# Mutating a minibinder against UPF0311 protein HNR25_004484

The target is UPF0311 protein HNR25_004484 from Actinomycetes, possibly one domain of it.

Target sequence: MPLTLEYAFTVTVELGEPREVGTTYAGFRRVIPIAGGTVDGPALTGEVLPGGADWNLVRPDGAVHVWARYEIRSADGAVITVVNEGLADPAGPPGGGAARACPTHPVFEVPEGGPTWLNTAFFAGRLSLPTEPGDPVAVDVHRILAQ

Starting binder: KRYKVKIKVDDEEYEVELNESQYYWFERGYLFFGAFNGPKKDSEQAKLAKLLYKHQEEQLEKR

Structure prediction before any mutation:
């Protein structure tokens, strides 16, 4: 049986002004604050809490590594930690992370009493850039099913 | 530090000023992430980002 994807929810992430570190031994580093946003979908609703960031890196080979850590609050009040890692290569082969979107792998840590199914499900994300500069970034989260 | 560059959009030439992050991306042709990260909607930086994005799309269409 092939893997299948089941759409779960979309996280809309509002970004703040980047803190530019610049060129380091790892590549070109920026830290992009997360200022808020929304969670909406059939499996989860809620909001993005401010205070996290994307420790964004352009690697020496030109690939863009997304590594974001932040919290969301589900509609029932649980505070959930998210780590979302992705890779885009605007100059790379077709079908990978490219000009407007890239694949990600979000991981959730949910407290007792919250939507704990997120702790044991495995996810793929599609991160998409806004059409209009200054609009939020979107992450369409899908559960990966082995059966 | 700021960098002055010339770009073409819809057959019109513009001279724009880029900050270090924007210039870094402009030099490499990867304006999308540099242009979209952080600027407030309807700000002067968002307008610049839109112009650079349009330029890059037009350059890609020539391929």
């Amino acid at each position: 049986m092939p893997l299948t994807l089941e759409y779960a929810f979309t996280v809309t992430v509002e970004l703040g002004e980047p803190r530019e570190v610049g060129t380091t031994y790892a590549g070109f580093r920026r830290v992009i604050p997360i200022a808020g946003g929304t969670v909406d979908g059939p499996a989860l609703t809620g909001e993005v809490l401010p205070g996290g960031a994307d420790w964004n890196l352009v690697r020496p080979d030109g690939a863009v590594h997304v590594w974001a850590r932040y919290e969301i609050r589900s509609a029932d009040g649980a505070v959930i930690t998210v780590v979302n890692e992705g890779l885009a290569d605007p100059a790379g082969p077709p079908g990978g992370g490219a000009a407007r979107a890239c694949p990600t792998h979000p991981v959730f840590e949910v407290p007792e009493g919250g939507p704990t199914w997120l702790n044991t499900a495995f996810f793929a994300g599609r991160l998409s850039l806004p059409t209009e500069p200054g609009d939020p970034v979107a992450v369409d989260v899908h559960r990966i099913l082995a059966q | 530090k700021r960098y002055k560059v010339k770009i073409k959009v819809d057959d019109e030439e513009y001279e724009v000023e880029l900050n270090e992050s924007q210039y870094y991306w402009f030099e490499r042709g990867y304006l999308f992430f540099g242009a979209f990260n952080g600027p407030k909607k309807d700000s002067e930086q968002a307008k610049l980002a839109k112009l650079l994005y349009k330029h890059q799309e037009e350059q890609l269409e020539k391929r």

Every structure and change in binding here is a prediction, not a measurement.

## 1. Mutant G34A

Problem: Rate G34A: does it help, hurt or do neither?

Solution: It is predicted to be neutral. The starting binder has no reliable placement on the target. The methyl group added in helix 2 only grazes target Arg30, apparently too little to matter, and the parent sequence stays.

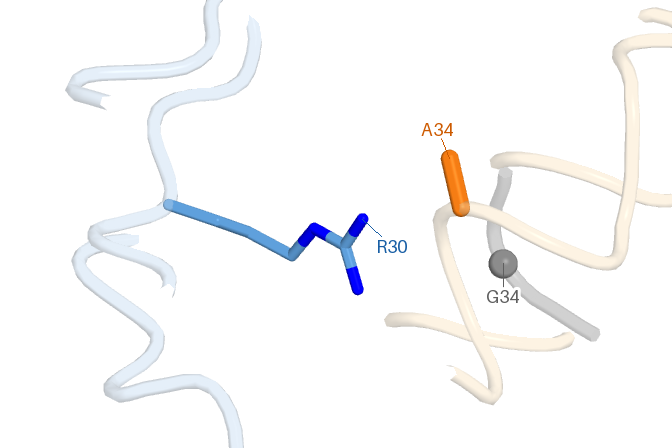
G34A near target Arg30, with the old binder overlaid on the new pose, the old side chain gray, the new one orange and target residues blue. The close-ups each come from a single predicted structure, whose polar contacts are dashed; the text goes by what most predictions agree on, which may be fewer bonds.

## 2. Mutant S21V+F33R

Problem: After S21V+F33R, does binding go down?

Solution: No, predicted binding stays about level. Helix 1 loses a hydroxyl and helix 2 trades an aromatic ring for a positive charge. Neither parent nor mutant docks convincingly, so there are no contacts to compare, and neither mutation is kept.

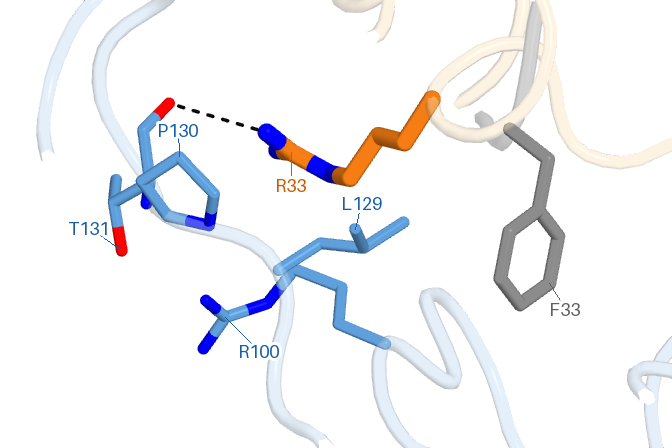
F33R near target Arg100, Leu129, Pro130 and Thr131, with the old binder overlaid on the new pose.

## 3. Mutant A35G+Y53L

Problem: How would A35G+Y53L change the interaction?

Solution: It likely wouldn't, according to the prediction. Trimming side chains in helices 2 and 3 leaves the binder's placement unresolved, and the starting sequence remains the parent.

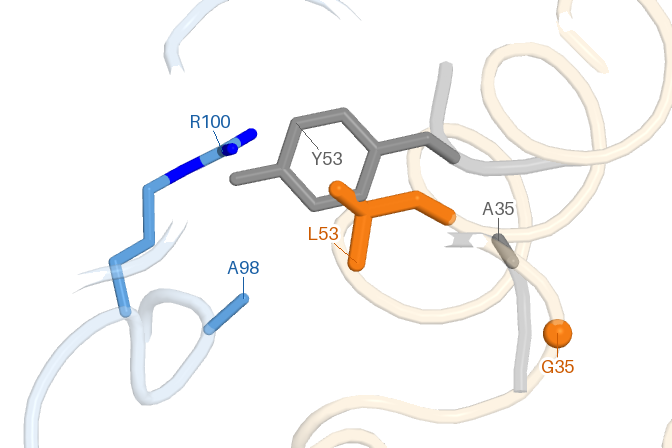
A35G+Y53L with target Ala98 and Arg100.

## 4. Mutant F33R+P39V

Problem: Weaker or stronger: the binder with F33R+P39V?

Solution: Stronger in the prediction, and both mutations are kept. A defined pose appears. Binder Arg33 in helix 2 lies against target Arg100 and Leu129 and hydrogen-bonds to the backbone of target Thr131, which may offset having two positive charges so close. Binder Val39, in a loop, rests on target Pro133. F33R brought no gain alongside S21V, so it cannot take the credit alone.

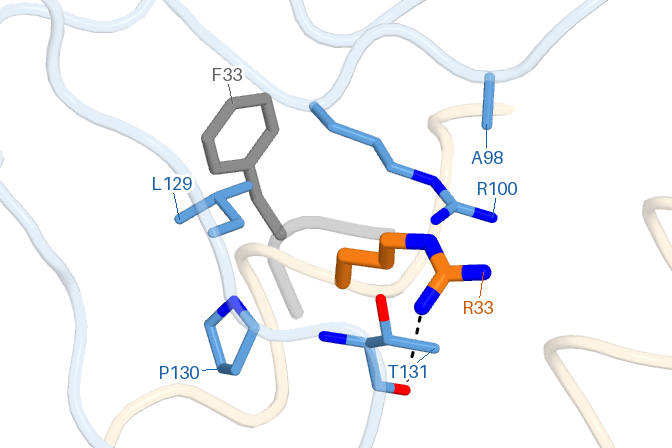
F33R near target Arg100, Leu129 and Thr131, with the old binder overlaid on the new pose.

## 5. Mutant V39A

Problem: Is V39A helpful, harmful or neutral?

Solution: Neutral, as modelled. The smaller loop residue leaves target Pro133 and just brushes Gly134. Elsewhere, binder Arg2 and Asn19 make polar contacts with target Glu20, and binder Tyr24 hydrogen-bonds to the backbone of target Gly62. These may compensate, or valine's bulk may be dispensable. The parent keeps Val39.

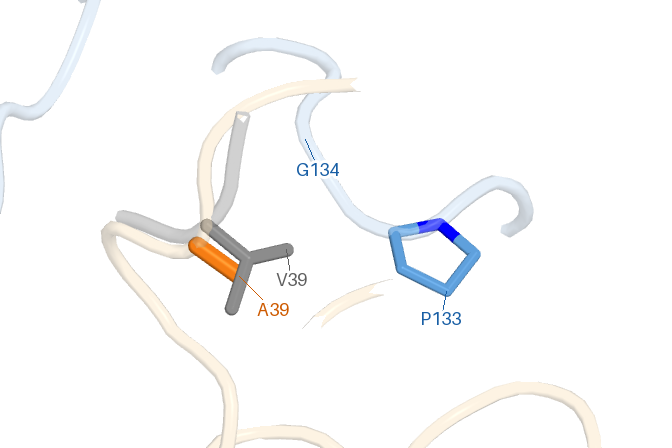
V39A beside target Pro133 and Gly134.

## 6. Mutant K41Y

Problem: Does binding drop after K41Y?

Solution: Yes, it is predicted to drop. Binder Lys41, in a loop, lies against target Gly134 and forms a salt bridge with Asp135. Neutral tyrosine cannot replace that charge pairing, which may be why the mutant has no dependable pose. Lys41 stays.

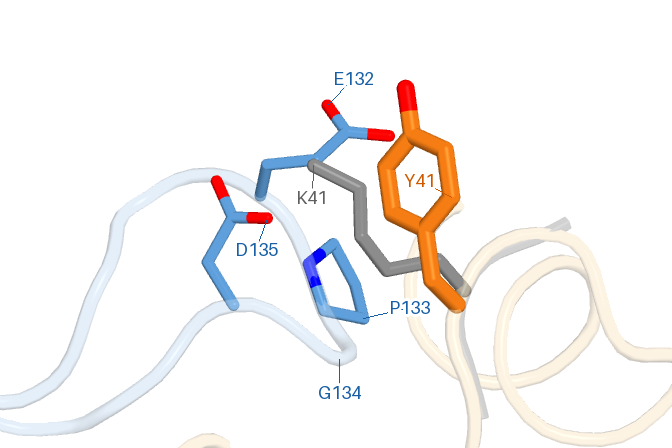
K41Y beside target Glu132, Pro133, Gly134 and Asp135.

## 7. Mutant L31N+G34A

Problem: What would L31N+G34A do to the interaction?

Solution: It is expected to strengthen it, and both mutations join the parent sequence. Binder loop position 31 keeps its backbone hydrogen bond with target Pro90, while asparagine's amide adds a bond to the backbone of target Ala99 that leucine's side chain cannot make. Binder Ala34 preserves glycine's backbone bond to target Arg30, and binder Trp25 gains contact with target Phe28. Asn31 is the likelier contributor, though G34A was neutral only in an earlier parent.

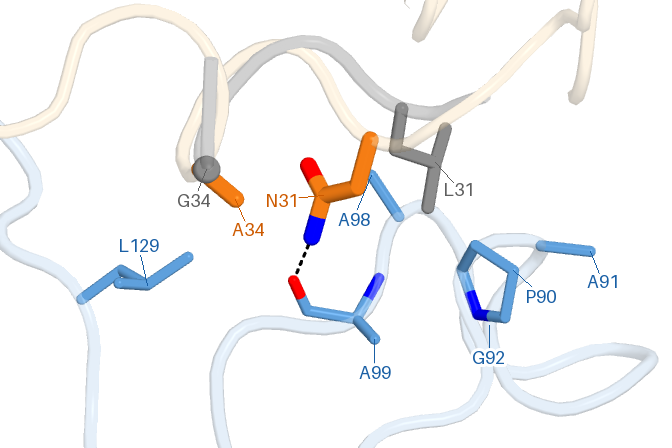
L31N+G34A with target Pro90, Ala98, Ala99 and Leu129.

## 8. Mutant S21V+F36M

Problem: Is the binder weaker or stronger with S21V+F36M?

Solution: Much weaker in the prediction, so both are dropped. Binder Ser21 in helix 1 hydrogen-bonds to target Glu20 and touches Phe28, while binder Phe36 in helix 2 has no consistent partner. The mutant no longer docks reliably. Losing serine's hydroxyl is a plausible cause, but the pair does not isolate it.

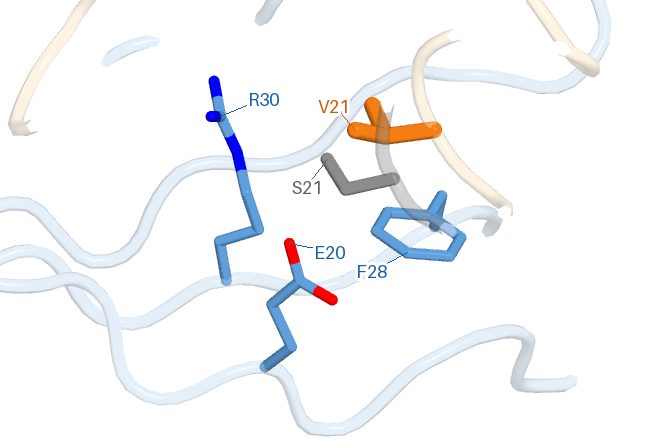
S21V beside target Glu20, Phe28 and Arg30.

## 9. Mutant Y30A+F36M+N37L+E57L

Problem: Rate Y30A+F36M+N37L+E57L: helps, hurts or neutral?

Solution: It helps predicted binding, and all four carry forward as the binder repositions. Binder loop residue 30 trades target Val58 and Pro90 for Gly62. Binder Met36 reaches target Pro130 and Pro133. In the next loop, binder residue 37 moves from target Leu15 to Leu129 and Pro130, and its backbone bonds to target Arg30. Binder Leu57 in helix 3 skims target Gly97 and Ala98, where glutamate had no lasting contact.

Binder Glu20 also engages target Thr23 and Phe28, while binder Trp25 leaves target Phe28 and Arg30 and binder Arg33 loses its bond to target Thr131. A better nonpolar fit to the target's loops may explain the gain, but no single mutation can claim it.

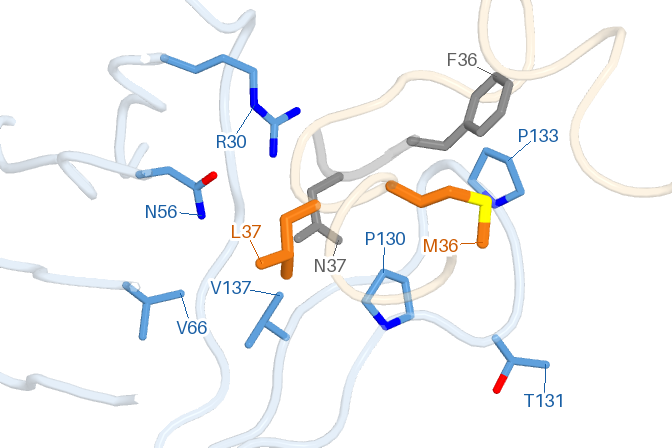
N37L+F36M with target Arg30, Pro130, Pro133 and Val137.

## 10. Mutant A30Y+M36F

Problem: After A30Y+M36F, does binding go down?

Solution: No, it holds roughly level in the prediction, and the parent stays. The binder moves again: its Tyr30 meets target Pro90 in place of Gly62, and its Phe36 gives up methionine's proline contacts. Binder Ser21 and Trp25 regain partners, while binder Glu20 and Tyr24 leave target Thr23. Since undoing these two mutations costs little, the previous gain probably owes more to Leu37, Leu57 or both.

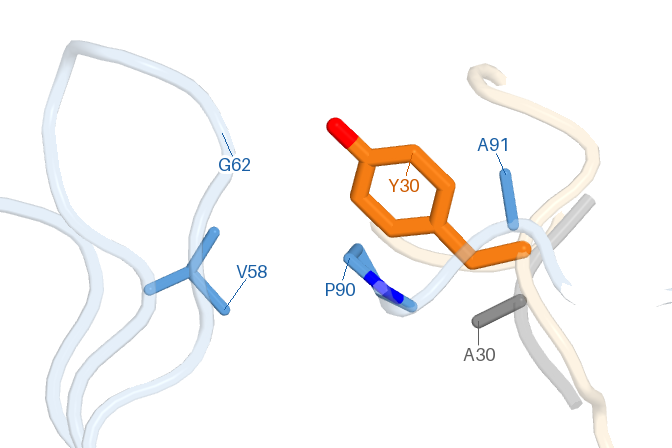
A30Y near target Val58, Gly62, Pro90 and Ala91, with the old binder overlaid on the new pose.

## 11. Mutant N31I+A35F+Q45R+Y53A

Problem: How would N31I+A35F+Q45R+Y53A change the interaction?

Solution: It is predicted to weaken it sharply, and none is kept. No credible pose remains. Isoleucine cannot make binder Asn31's side-chain bond to target Ala99, and a bulky ring replaces binder Ala35, whose backbone bonds to target Arg30. In helix 3, binder Gln45 had hydrogen-bonded to target Glu20, and binder Tyr53 had lightly touched target Ala98. Lost bonds or crowding could be responsible, but the effects cannot be separated.

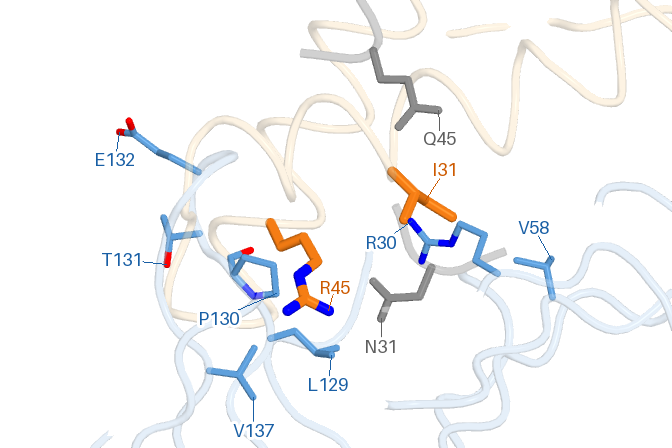
N31I+Q45R overlaid on the earlier design's pose, with target Arg30, Val58, Leu129 and Glu132.

## 12. Mutant W25F

Problem: Weaker or stronger: the binder with W25F?

Solution: Stronger, as computed, and Phe25 enters the parent sequence. In helix 1, tryptophan only grazes target Val58, whereas phenylalanine nestles against Arg30, Val58 and Val64. The smaller ring seems to fit this strand surface better.

Binder Arg33 gains a hydrogen bond to the backbone of target Pro130, binder Leu37 reaches target Ile32, and the backbone bond to target Arg30 passes from binder Ala35 to Ala34. Contacts from binder Tyr24 to target Thr23 and from binder Ala34 to target Leu129 disappear.

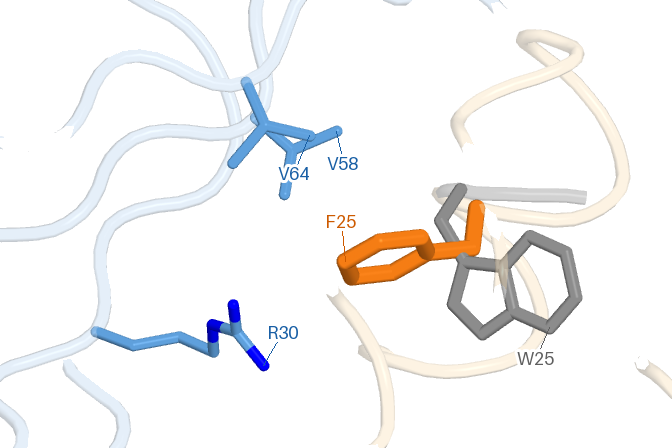
W25F beside target Arg30, Val58 and Val64.

## 13. Mutant L57E

Problem: Does L57E help, hurt or make no difference?

Solution: It hurts predicted binding, so Leu57 stays. This helix 3 leucine makes only glancing contact with target Ala98, and glutamate makes none that lasts. Binder Arg33 also loses its bond to target Pro130. Leucine may steady the binder's position, though its slight contact hardly explains the result.

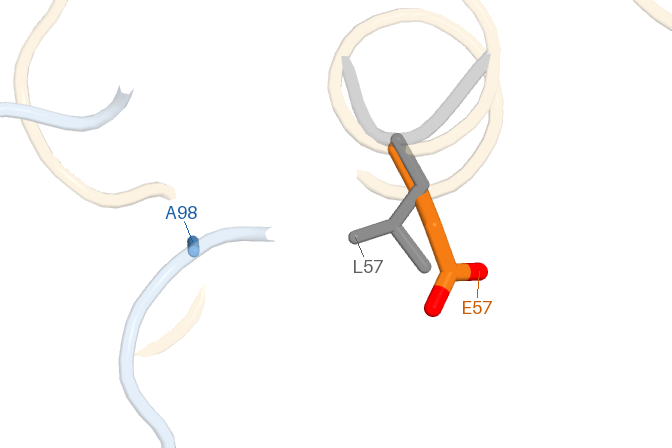
L57E near target Ala98.

## 14. Mutant R28H

Problem: Does binding fall after R28H?

Solution: No, it is predicted to stay about the same. At this helix 1 position, histidine still leans on target Pro60 but lacks arginine's hydrogen bond to that residue's backbone, suggesting the bond adds little. The parent keeps Arg28.

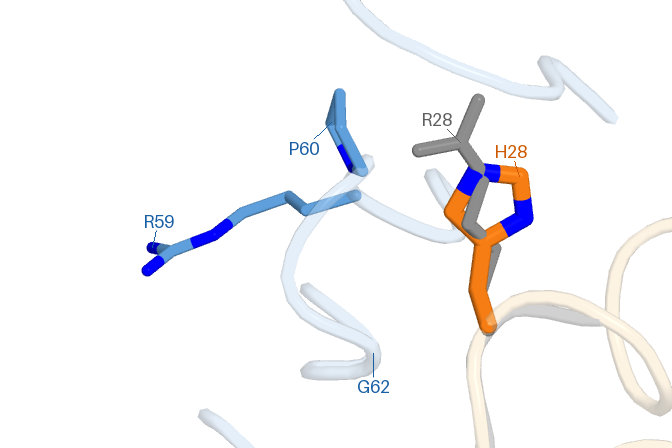
R28H beside target Arg59, Pro60 and Gly62.

## 15. Mutant S21Y+A34G+L37G+L60I

Problem: What would S21Y+A34G+L37G+L60I do to the interaction?

Solution: It would weaken it greatly, the prediction says, and the parent is unchanged. Binder Tyr21 keeps target Phe28 and hydrogen-bonds to target Arg30, which binder Phe25 no longer contacts. Binder Gly34 loses alanine's backbone bond to target Arg30 and its contact with Val64. Binder Gly37 only skims the surface where leucine met target Leu15, Ile32 and Pro130.

In helix 3, binder Ile60 keeps target Gly97 and Ala98 but swaps Ala91 for Gly92. Binder Arg33's bond to target Pro130 also goes. The glycines may leave gaps and loosen the backbone, although neither is isolated here.

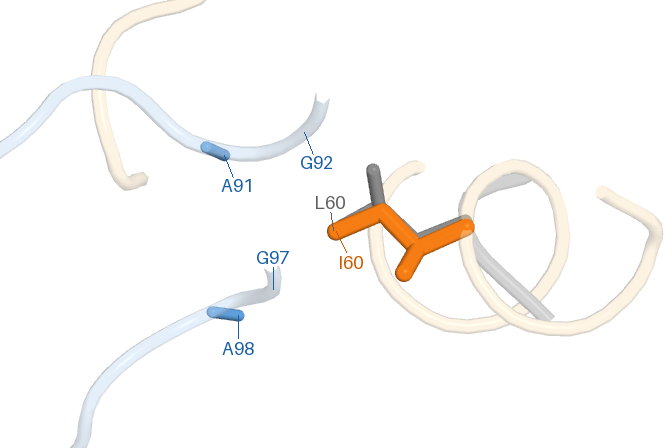
L60I beside target Ala91, Gly92, Gly97 and Ala98.

## 16. Mutant G29L+L37V

Problem: Is the binder weaker or stronger with G29L+L37V?

Solution: Far weaker in the prediction, and both are discarded. Binder loop residue 29 keeps its backbone bond with target Ala91 and adds contact with Gly92. Binder Val37 meets the same target residues as leucine: Leu15, Ile32 and Pro130. These contacts do not explain the loss. The loop may need glycine's flexibility, or valine may fill its site less well.

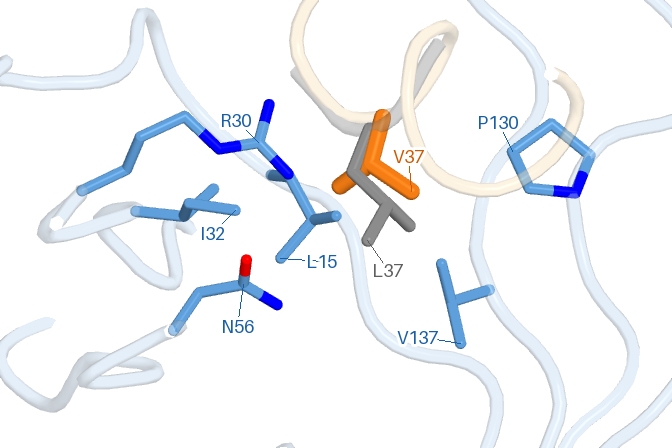
L37V with target Leu15, Arg30, Ile32 and Pro130.

## What this target wants

The best design is the parent sequence from mutant 12, carrying W25F+Y30A+L31N+F33R+G34A+F36M+N37L+P39V+E57L. It is predicted to bind far better than the start, with a confidently modelled interface.

Final binder: KRYKVKIKVDDEEYEVELNESQYYFFERGANFRAAMLGVKKDSEQAKLAKLLYKHQLEQLEKR

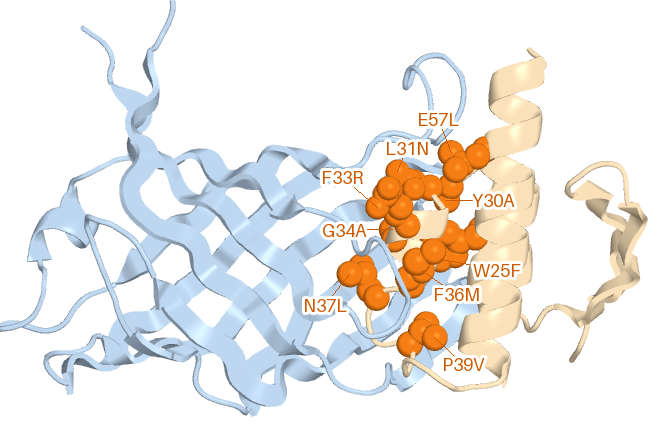
The final complex, with the target pale blue, the binder pale orange and side chains that differ from the start as orange spheres.

The predictions favor nonpolar contact with the target's strands: binder Tyr24 over target Phe28, Val58 and Pro60, binder Phe25 against target Arg30, Val58 and Val64, and binder Leu37 against target Leu15 and Ile32. Single mutations support phenylalanine over tryptophan at binder position 25 and leucine over glutamate at 57.

Along the target's loops, they favor hydrogen bonds to the backbone: binder Gly29 to target Ala91, Asn31 to Ala99, Arg33 to Pro130, and Val39 to Gly134. Binder Ala34 adds a backbone bond to target Arg30, binder Leu60 covers target Ala91, Gly97 and Ala98, and binder Lys50 pairs with target Glu132. Binder positions 28, 30, 36 and 39 tolerate the alternatives tried.

The predictions disfavor replacing binder Lys41 with tyrosine. With less certainty, because these mutations came in groups, they also argue against enlarging binder Ser21, Gly29 or Ala35, making Asn31 nonpolar, or shrinking Leu37.